# Tuning a minibinder against a Weissella dUTP diphosphatase

A phenylalanine in a target loop sat amid the hydrophobic and polar side chains of a 63-residue minibinder. The target was a putative dUTP diphosphatase from Weissella, possibly just one domain of it. Every structure and outcome here was computed, and no binding was measured.

Target sequence: MKFLNNNNIEIKLSKSVNFPGFEVLMPKSMVIESQLDNPFFKEFKGVNILQFPKKMKGFRNNSDLEQLFDPVKINLGIKPILEENQVAIFQPDINTLTMHKLQGSSQLFANGEEISPSFINYGMHEAKLEKDTVIGDIIVLRTSI

Starting binder: SEKEEAKQDLRELLSYIANKRPDIAKHIIQNLKELFLGKEKIGPMSREDVKEVFDEVLDELDQ

The predicted pose of the binder on its target:
Amino acid sequence: MKFLNNNNIEIKLSKSVNFPGFEVLMPKSMVIESQLDNPFFKEFKGVNILQFPKKMKGFRNNSDLEQLFDPVKINLGIKPILEENQVAIFQPDINTLTMHKLQGSSQLFANGEEISPSFINYGMHEAKLEKDTVIGDIIVLRTSI
Amino acid sequence: SEKEEAKQDLRELLSYIANKRPDIAKHIIQNLKELFLGKEKIGPMSREDVKEVFDEVLDELDQ
């Protein structure tokens, strides 16, 4: 089994420290905006909210609120090259998730699929994921089918 | 009253958030609580009025 970048050039991943997997680092610095950066909430970050009743009119039809909490898909620049009965699991790093107040789930990736997990920032501030920060691990499993 | 209407509007906003993303609603509502309670008042609501609404909703999320 091997890994390619998005230009189909072979890359090497470091072995995970504590289990049989591969450590994944951020390929470049990226920012995941906070849900409080939504324009609907921007005025609440200001000083005194004197027009709260007026601002609340029609909020259920506000287009900015409809986009609230949409996951952000991040391309990690990795494709797994797997055998026929293998699957890759991306497991987000719990310390990185906690530090940046991100929600993320384990996700399966097939042979040749770009590893592009989704995250939600549930904190009050943008999450700055610097290049070479550990974002998670890849574990390759063999299936019986 | 104007105050009670504002409290109900806030309650409805928080319920909207809780229904849209129940998996992270508690975190978001806690963050909004911190932001809102940083104000001396919000419309006709005092800081105590705002805290009451947030605590009511957060208690409901724990059930």

That phenylalanine, Phe69, met the end of binder helix 1, the following loop and helix 2. Helix 1 also ran past target Met56, Phe59 and Leu65, while helix 2 and the loop after it reached Tyr122, Phe44 and Ile49. Substitutions always refer to the binder, and each variant was built on the current lead and compared with it.

## 1. E12A/R21N

Glu12, in helix 1, lay against target Phe59 and formed a salt bridge with Arg60. Loop residue Arg21 touched target Phe69 and hydrogen-bonded to its backbone and to Gln103.

Due to E12A/R21N, the predicted interaction was greatly reinforced, and this variant became the current lead. Ala12 kept only Phe59, while Asn21 kept the Phe69 contact and the Gln103 bond. Binder Ile17 gained target Phe41, and binder Asp23 lost its Gln103 bond. A compact amide may have let the helix settle better, though this pair could not apportion credit.

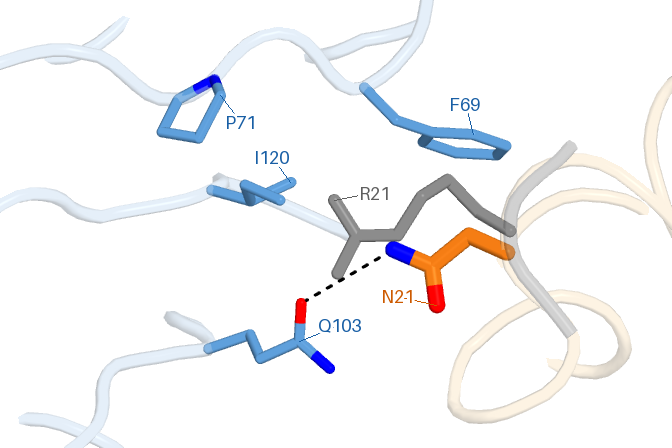
R21N near target Phe69 and Gln103, with the old side chain gray, the new one orange and target residues blue. Dashes in these pictures mark polar contacts in a single prediction; the text goes by what most predictions agree on, which may be fewer bonds.

## 2. N21Y/I28A/N31L

Asn21 engaged target Phe69 and Gln103. In helix 2, Ile28 touched target Gln35, Phe69 and Tyr122, while Asn31 touched Leu36 and Met124 and bonded to the Tyr122 backbone.

The thing to know about N21Y/I28A/N31L was that it sharply weakened the predicted interaction. The binder could not be placed reliably. Added bulk at 21, a cavity at 28 or lost hydrogen bonding at 31 could each have contributed.

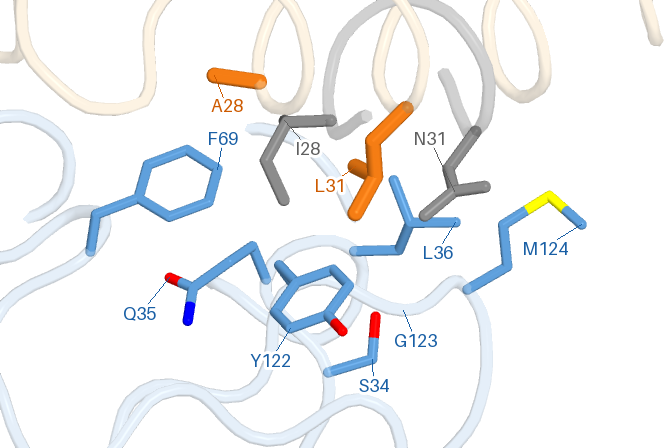
N31L and I28A near target Leu36, Phe69, Tyr122 and Met124.

## 3. K20H

Lys20, at the end of helix 1, lay along target Leu68 and Phe69 and hydrogen-bonded to the Glu66 backbone.

The predicted outcome of K20H for engagement of the target was a large loss. His20 retained only Phe69, and binder Ile17, Ile24 and Ile28 also lost contacts. Lysine offers a greasy stem with a donor at its tip, and the shorter ring probably could not serve both roles.

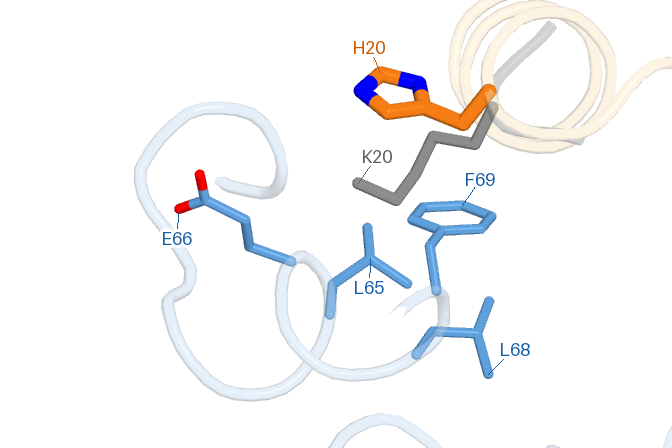
K20H beside target Glu66, Leu68 and Phe69.

## 4. Y16Q/F36Y

Tyr16, in helix 1, rested on target Phe59 and Leu65. Phe36, in helix 2, met target Phe44.

Owing to Y16Q/F36Y, the modelled complex weakened greatly, with no dependable arrangement emerging. Removing one ring and adding a hydroxyl to another made both positions more polar, which may have suited their hydrophobic partners poorly.

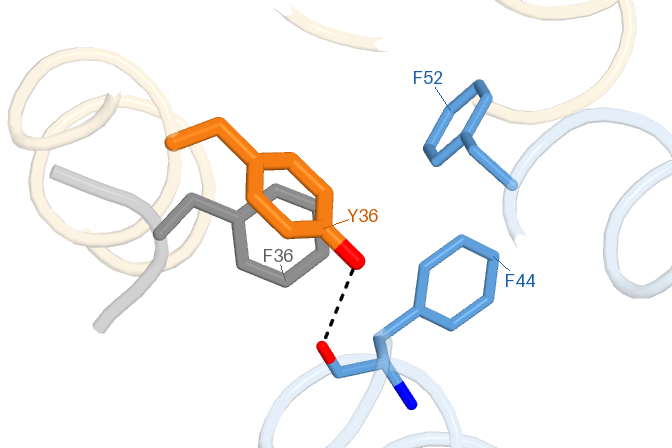
F36Y beside target Phe44 and Phe52.

## 5. D9T/D23E/F36L

Asp9, in helix 1, grazed target Met56 and Phe59, and loop residue Asp23 grazed Gln103. Phe36 lay against target Phe44.

The D9T/D23E/F36L variant looked, in prediction, like neither a better nor a worse binder than the current lead, and was set aside. Thr9 met Met56, Glu23 bonded to Gln103 and Leu36 kept Phe44. Binder Ile24 and Leu32 also gained contacts, so either these additions mattered little or gains and losses cancelled.

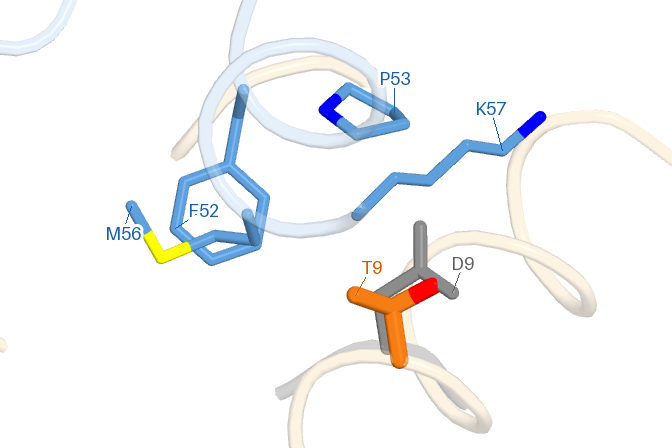
D9T near target Pro53, Met56 and Lys57.

## 6. L35W

Leu35, in helix 2, only brushed target Phe41.

The binder was altered by L35W, and its predicted grip was thereby loosened. Trp35 reached target Leu36, Phe41, Phe44 and Lys45, so the wider contact did not explain the result. The large indole may have fitted only with strain.

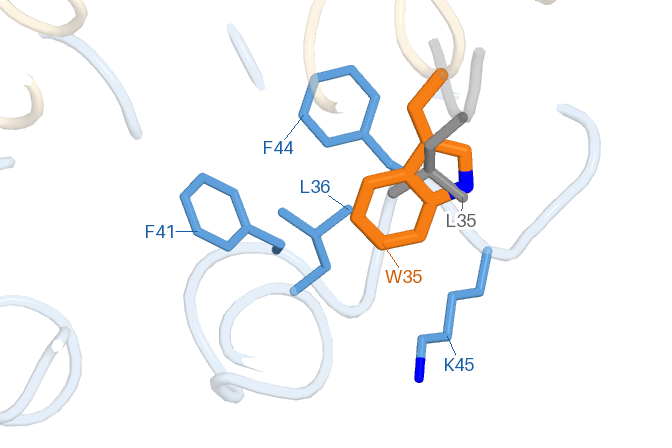
L35W among target Leu36, Phe41, Phe44 and Lys45.

## 7. Y16R

The Tyr16 ring spanned target Phe59 and Leu65.

Due to Y16R, the predicted interaction was badly undermined, and the binder's position became uncertain. This lone substitution suggested that the hydrophobic patch needed a broad ring, which a flexible, charged chain could not replace.

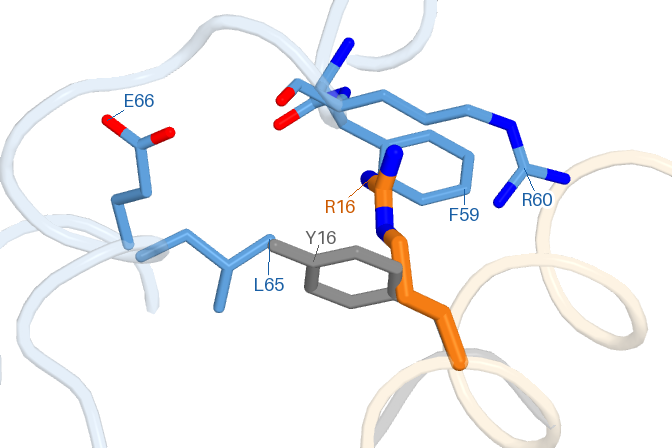
Y16R, with the variant laid onto the earlier design's pose, near target Phe59, Arg60 and Leu65.

## 8. A6V

Ala6, early in helix 1, had no consistent contact with the target.

The thing to know about A6V was that it strengthened the predicted interaction, making this the current lead. Val6 reached target Pro53. Its extra methyl groups plausibly filled space against the nonpolar proline ring at the interface's edge.

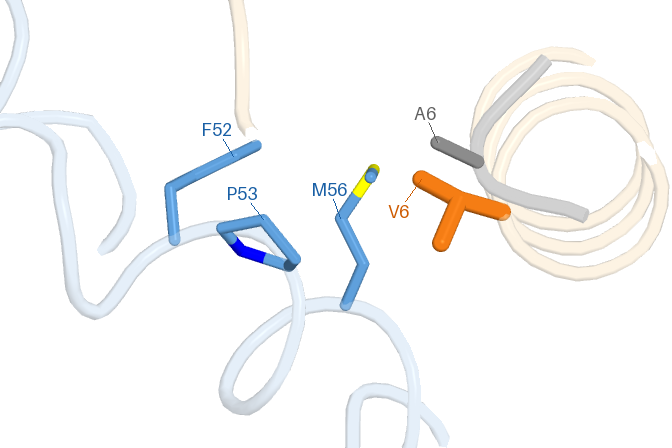
A6V near target Phe52, Pro53 and Met56.

## 9. I17Y

Ile17, in helix 1, nestled among target Phe41, Leu65, Leu68 and Phe69.

The predicted outcome of I17Y for engagement was a severe loss, with no trustworthy binding geometry. Such an enclosed, oily pocket probably had neither room for the ring nor a partner for its hydroxyl.

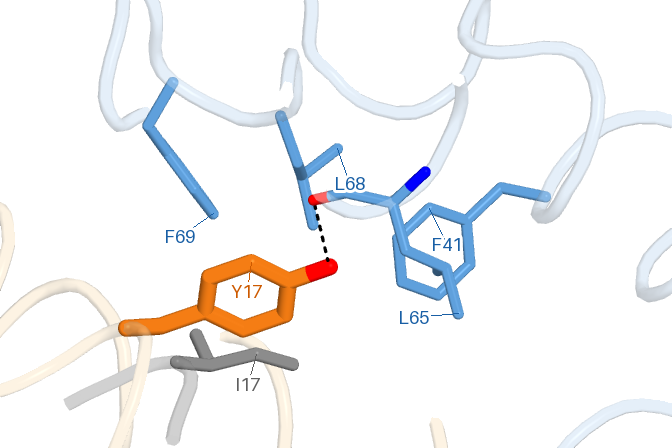
I17Y among target Phe41, Leu65, Leu68 and Phe69.

## 10. D9T/I24V/K39F

Asp9 skimmed target Met56, Lys57 and Phe59. Loop residue Ile24 touched target Phe69, Gln103 and Tyr122. Lys39, in the loop after helix 2, lay on target Phe44 and bonded to the Gly46 backbone.

Owing to D9T/I24V/K39F, the modelled complex strengthened, and all three substitutions entered the current lead. Thr9 settled against Met56 and Phe59, Val24 gave up Phe69, and Phe39 covered Phe44 and Ile49. Binder Glu5 lost a salt bridge to target Lys57. Replacing charges beside hydrophobic surfaces may have helped, but no substitution was isolated.

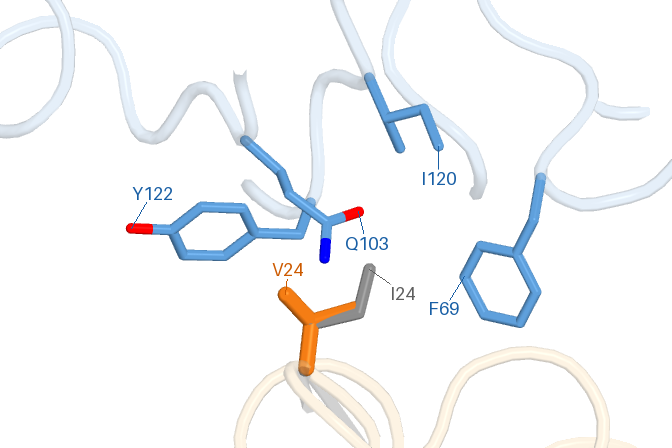
I24V near target Phe69, Gln103 and Tyr122.

## 11. H27V/F36L

In helix 2, His27 leaned on target Tyr122, and Phe36 touched target Phe44 and Phe52.

The H27V/F36L variant looked like a worse binder than the current lead in the prediction. Val27 kept Tyr122, but Leu36 no longer reached Phe52. Binder Leu32 and Leu35 gained contacts while Ile17 and Ile42 lost some. Either missing ring could have been responsible.

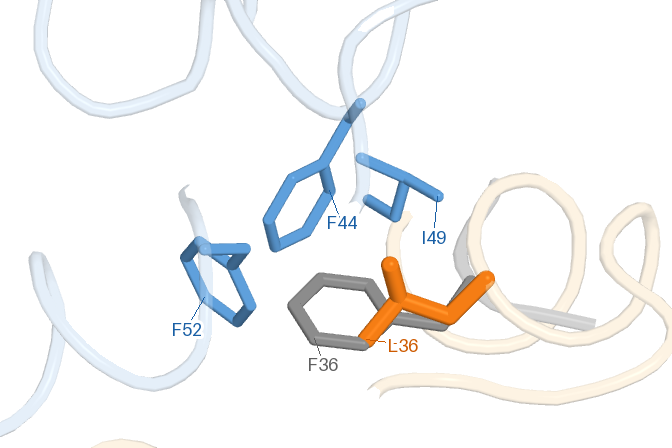
F36L near target Phe44, Ile49 and Phe52.

## 12. H27V

His27, whose only partner was target Tyr122, was now substituted alone.

With the binder altered by H27V, its predicted grip was greatly loosened. Val27 still touched Tyr122, while binder Val24 lost target Gln103. A flat imidazole may have suited the tyrosine better than valine, which also favors helices poorly. H27V could thus account for variant 11's loss, though the contacts did not explain why that pair suffered less.

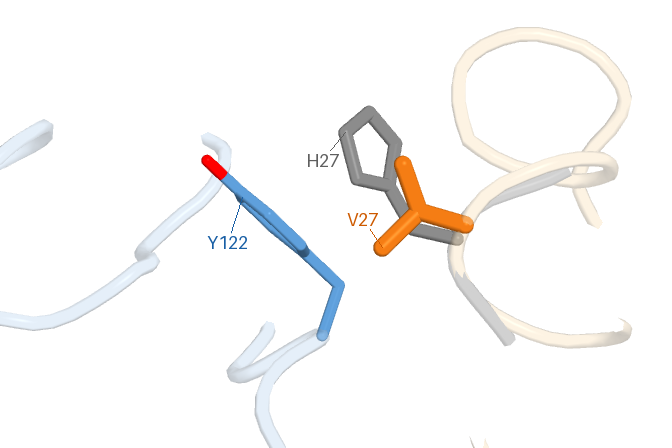
H27V beside target Tyr122.

## 13. A12E

Ala12 touched target Phe59, at a position that had originally held glutamate.

After A12E, the predicted interaction was essentially undisturbed, and the current lead kept alanine. Glu12 retained Phe59 and restored the salt bridge to target Arg60, perhaps too exposed to water to add much. This pointed to R21N as the likelier source of variant 1's gain, although the background had since changed.

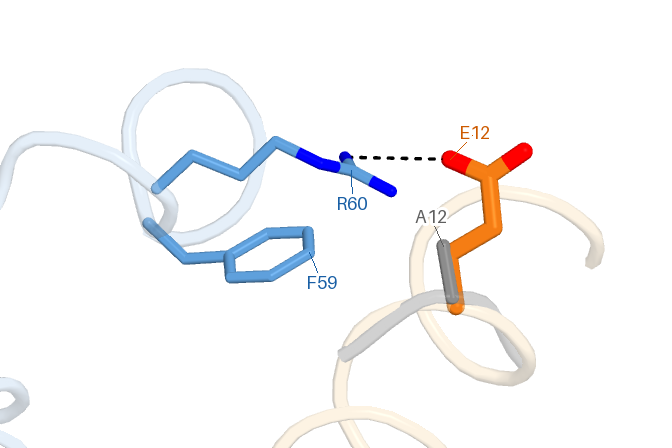
A12E beside target Phe59 and Arg60.

## 14. D23E

Asp23, in the loop between the helices, made only glancing contact with target Gln103.

The thing to know about D23E was that it left the predicted interaction about the same, so it was not kept. The longer Glu23 lay against Gln103 and hydrogen-bonded to it. As in variant 5, the bond brought no evident benefit, perhaps because it merely replaced bonds to water.

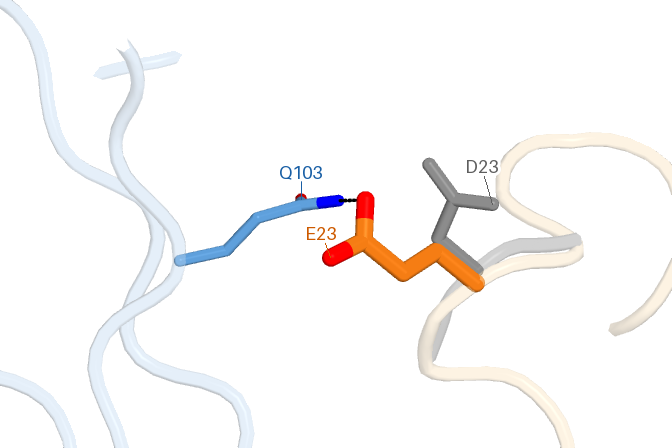
D23E beside target Gln103.

## 15. K20L/N21E/I28A

Lys20, Asn21 and Ile28 all touched target Phe69. Lys20 also engaged target Leu68 and the Glu66 backbone, Asn21 bonded to Gln103, and Ile28 met Tyr122.

The predicted outcome of K20L/N21E/I28A for engagement was a large loss. Leu20 kept the hydrophobic contacts without the backbone bond, Glu21 traded Gln103 for Ile120, and Ala28 lost Tyr122. Binder Thr9 and Ile17 also shed contacts, while Val24 gained Phe69. The missing Glu66 bond echoed K20H, but any of the three could have contributed.

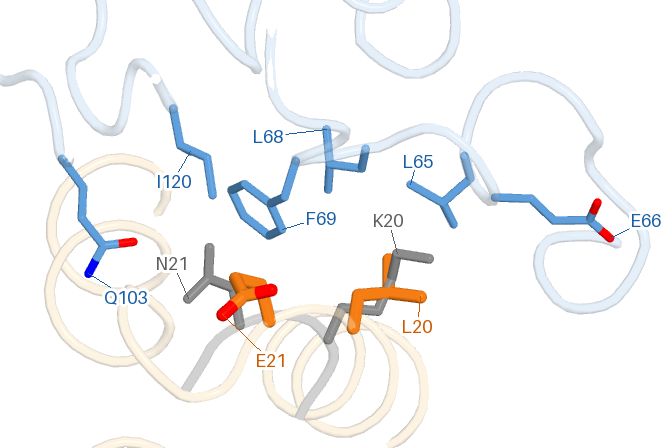
K20L and N21E near target Glu66, Leu68, Phe69 and Gln103.

## 16. L10P/Y16A/F39S

In helix 1, Leu10 touched target Met56, and Tyr16 covered Phe59 and Leu65. Phe39 lay over target Phe44 and Ile49.

Owing to L10P/Y16A/F39S, the modelled complex weakened drastically and had no reliable structure. Proline tends to break helices, and two aromatic rings vanished with it, leaving several plausible causes.

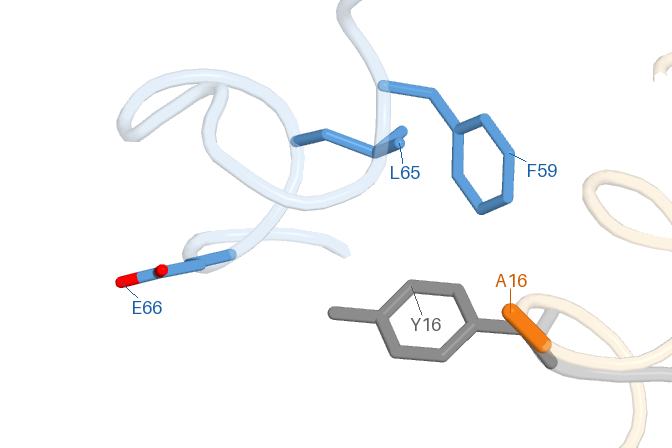
Y16A near target Phe59, Leu65 and Glu66.

## 17. I28N/E34K/G43V

Ile28 bridged target Phe69 and Tyr122. Glu34, in helix 2, brushed target Met124, and loop residue Gly43 brushed Pro53.

The I28N/E34K/G43V variant was predicted to be a worse binder than the current lead. Asn28 kept Phe69 and bonded to Tyr122, Lys34 had no lasting partner, and Val43 met Phe44 and Phe52. The binder shifted, making contacts through Glu2 and Glu5 while losing some at Thr9, Leu10 and Ile17. Displacing helix 1 may have outweighed the additions.

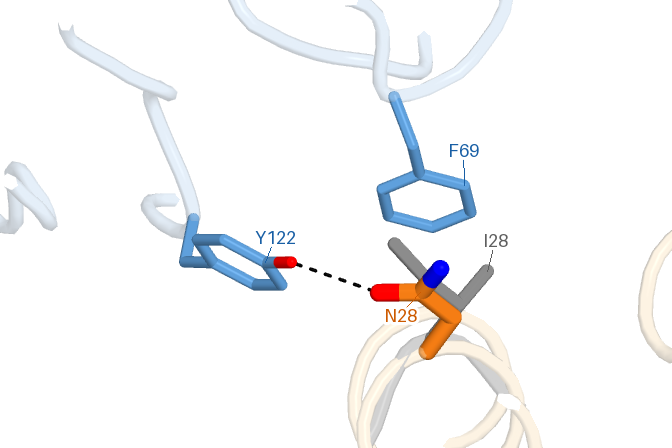
I28N near target Phe69 and Tyr122, with the old binder laid onto the new pose.

## 18. Y16D/I42L

Tyr16 rested on target Phe59 and Leu65, and loop residue Ile42 touched target Phe44, Ile49 and Pro53.

The binder was altered by Y16D/I42L, and its predicted grip was greatly loosened, leaving its placement unresolved. A short, charged aspartate on a hydrophobic patch was the likelier cause, given the other results at 16, but I42L was never tested alone.

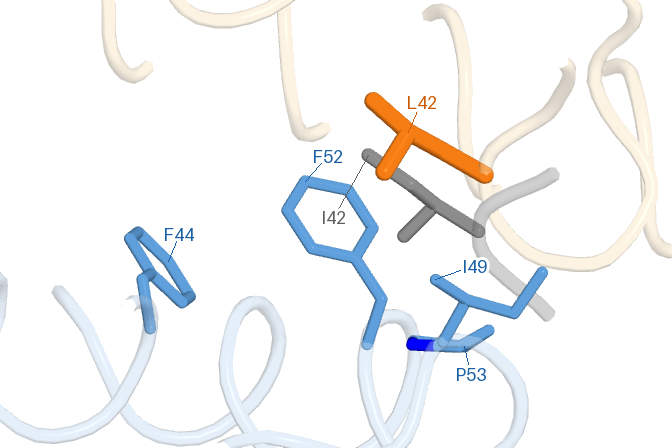
I42L among target Phe44, Ile49, Phe52 and Pro53.

## What this target wants from a binder

The best design was variant 10, carrying A6V/D9T/E12A/R21N/I24V/K39F. It had a confidently modelled interface and was predicted to bind far better than the start.

Final binder: SEKEEVKQTLRALLSYIANKNPDVAKHIIQNLKELFLGFEKIGPMSREDVKEVFDEVLDELDQ

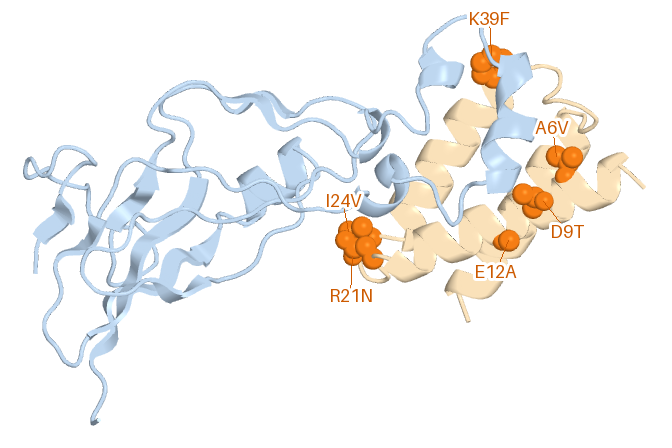
The whole final complex, with the target pale blue, the binder pale orange and side chains that differ from the start as orange spheres.

The predictions favored a closely fitted hydrophobic face with a few well-placed polar groups. Single substitutions gave the clearest evidence, supporting an aromatic Tyr16 over target Phe59 and Leu65, a compact Ile17 in the pocket beside Phe69, a long Lys20 reaching the Glu66 backbone, and the His27 ring against Tyr122. Valine beat alanine at 6, although its contact with target Pro53 was not evident in the final model.

With less certainty, because they changed only in combination, the predictions favored a small amide at 21 facing target Gln103, threonine at 9, valine at 24, isoleucine at 28 and phenylalanine at 39 over target Phe44 and Ile49. Binder Leu13, Asn31, Leu32, Phe36 and Ile42 also lined the interface, but their individual contributions were untested.

The predictions argued against extra bulk at 17 or 35, losing the ring at 16 or 27, and shortening the lysine at 20. An added salt bridge at 12 or hydrogen bond at 23 made little difference, so the fit of a contact appeared to matter more than simply making one.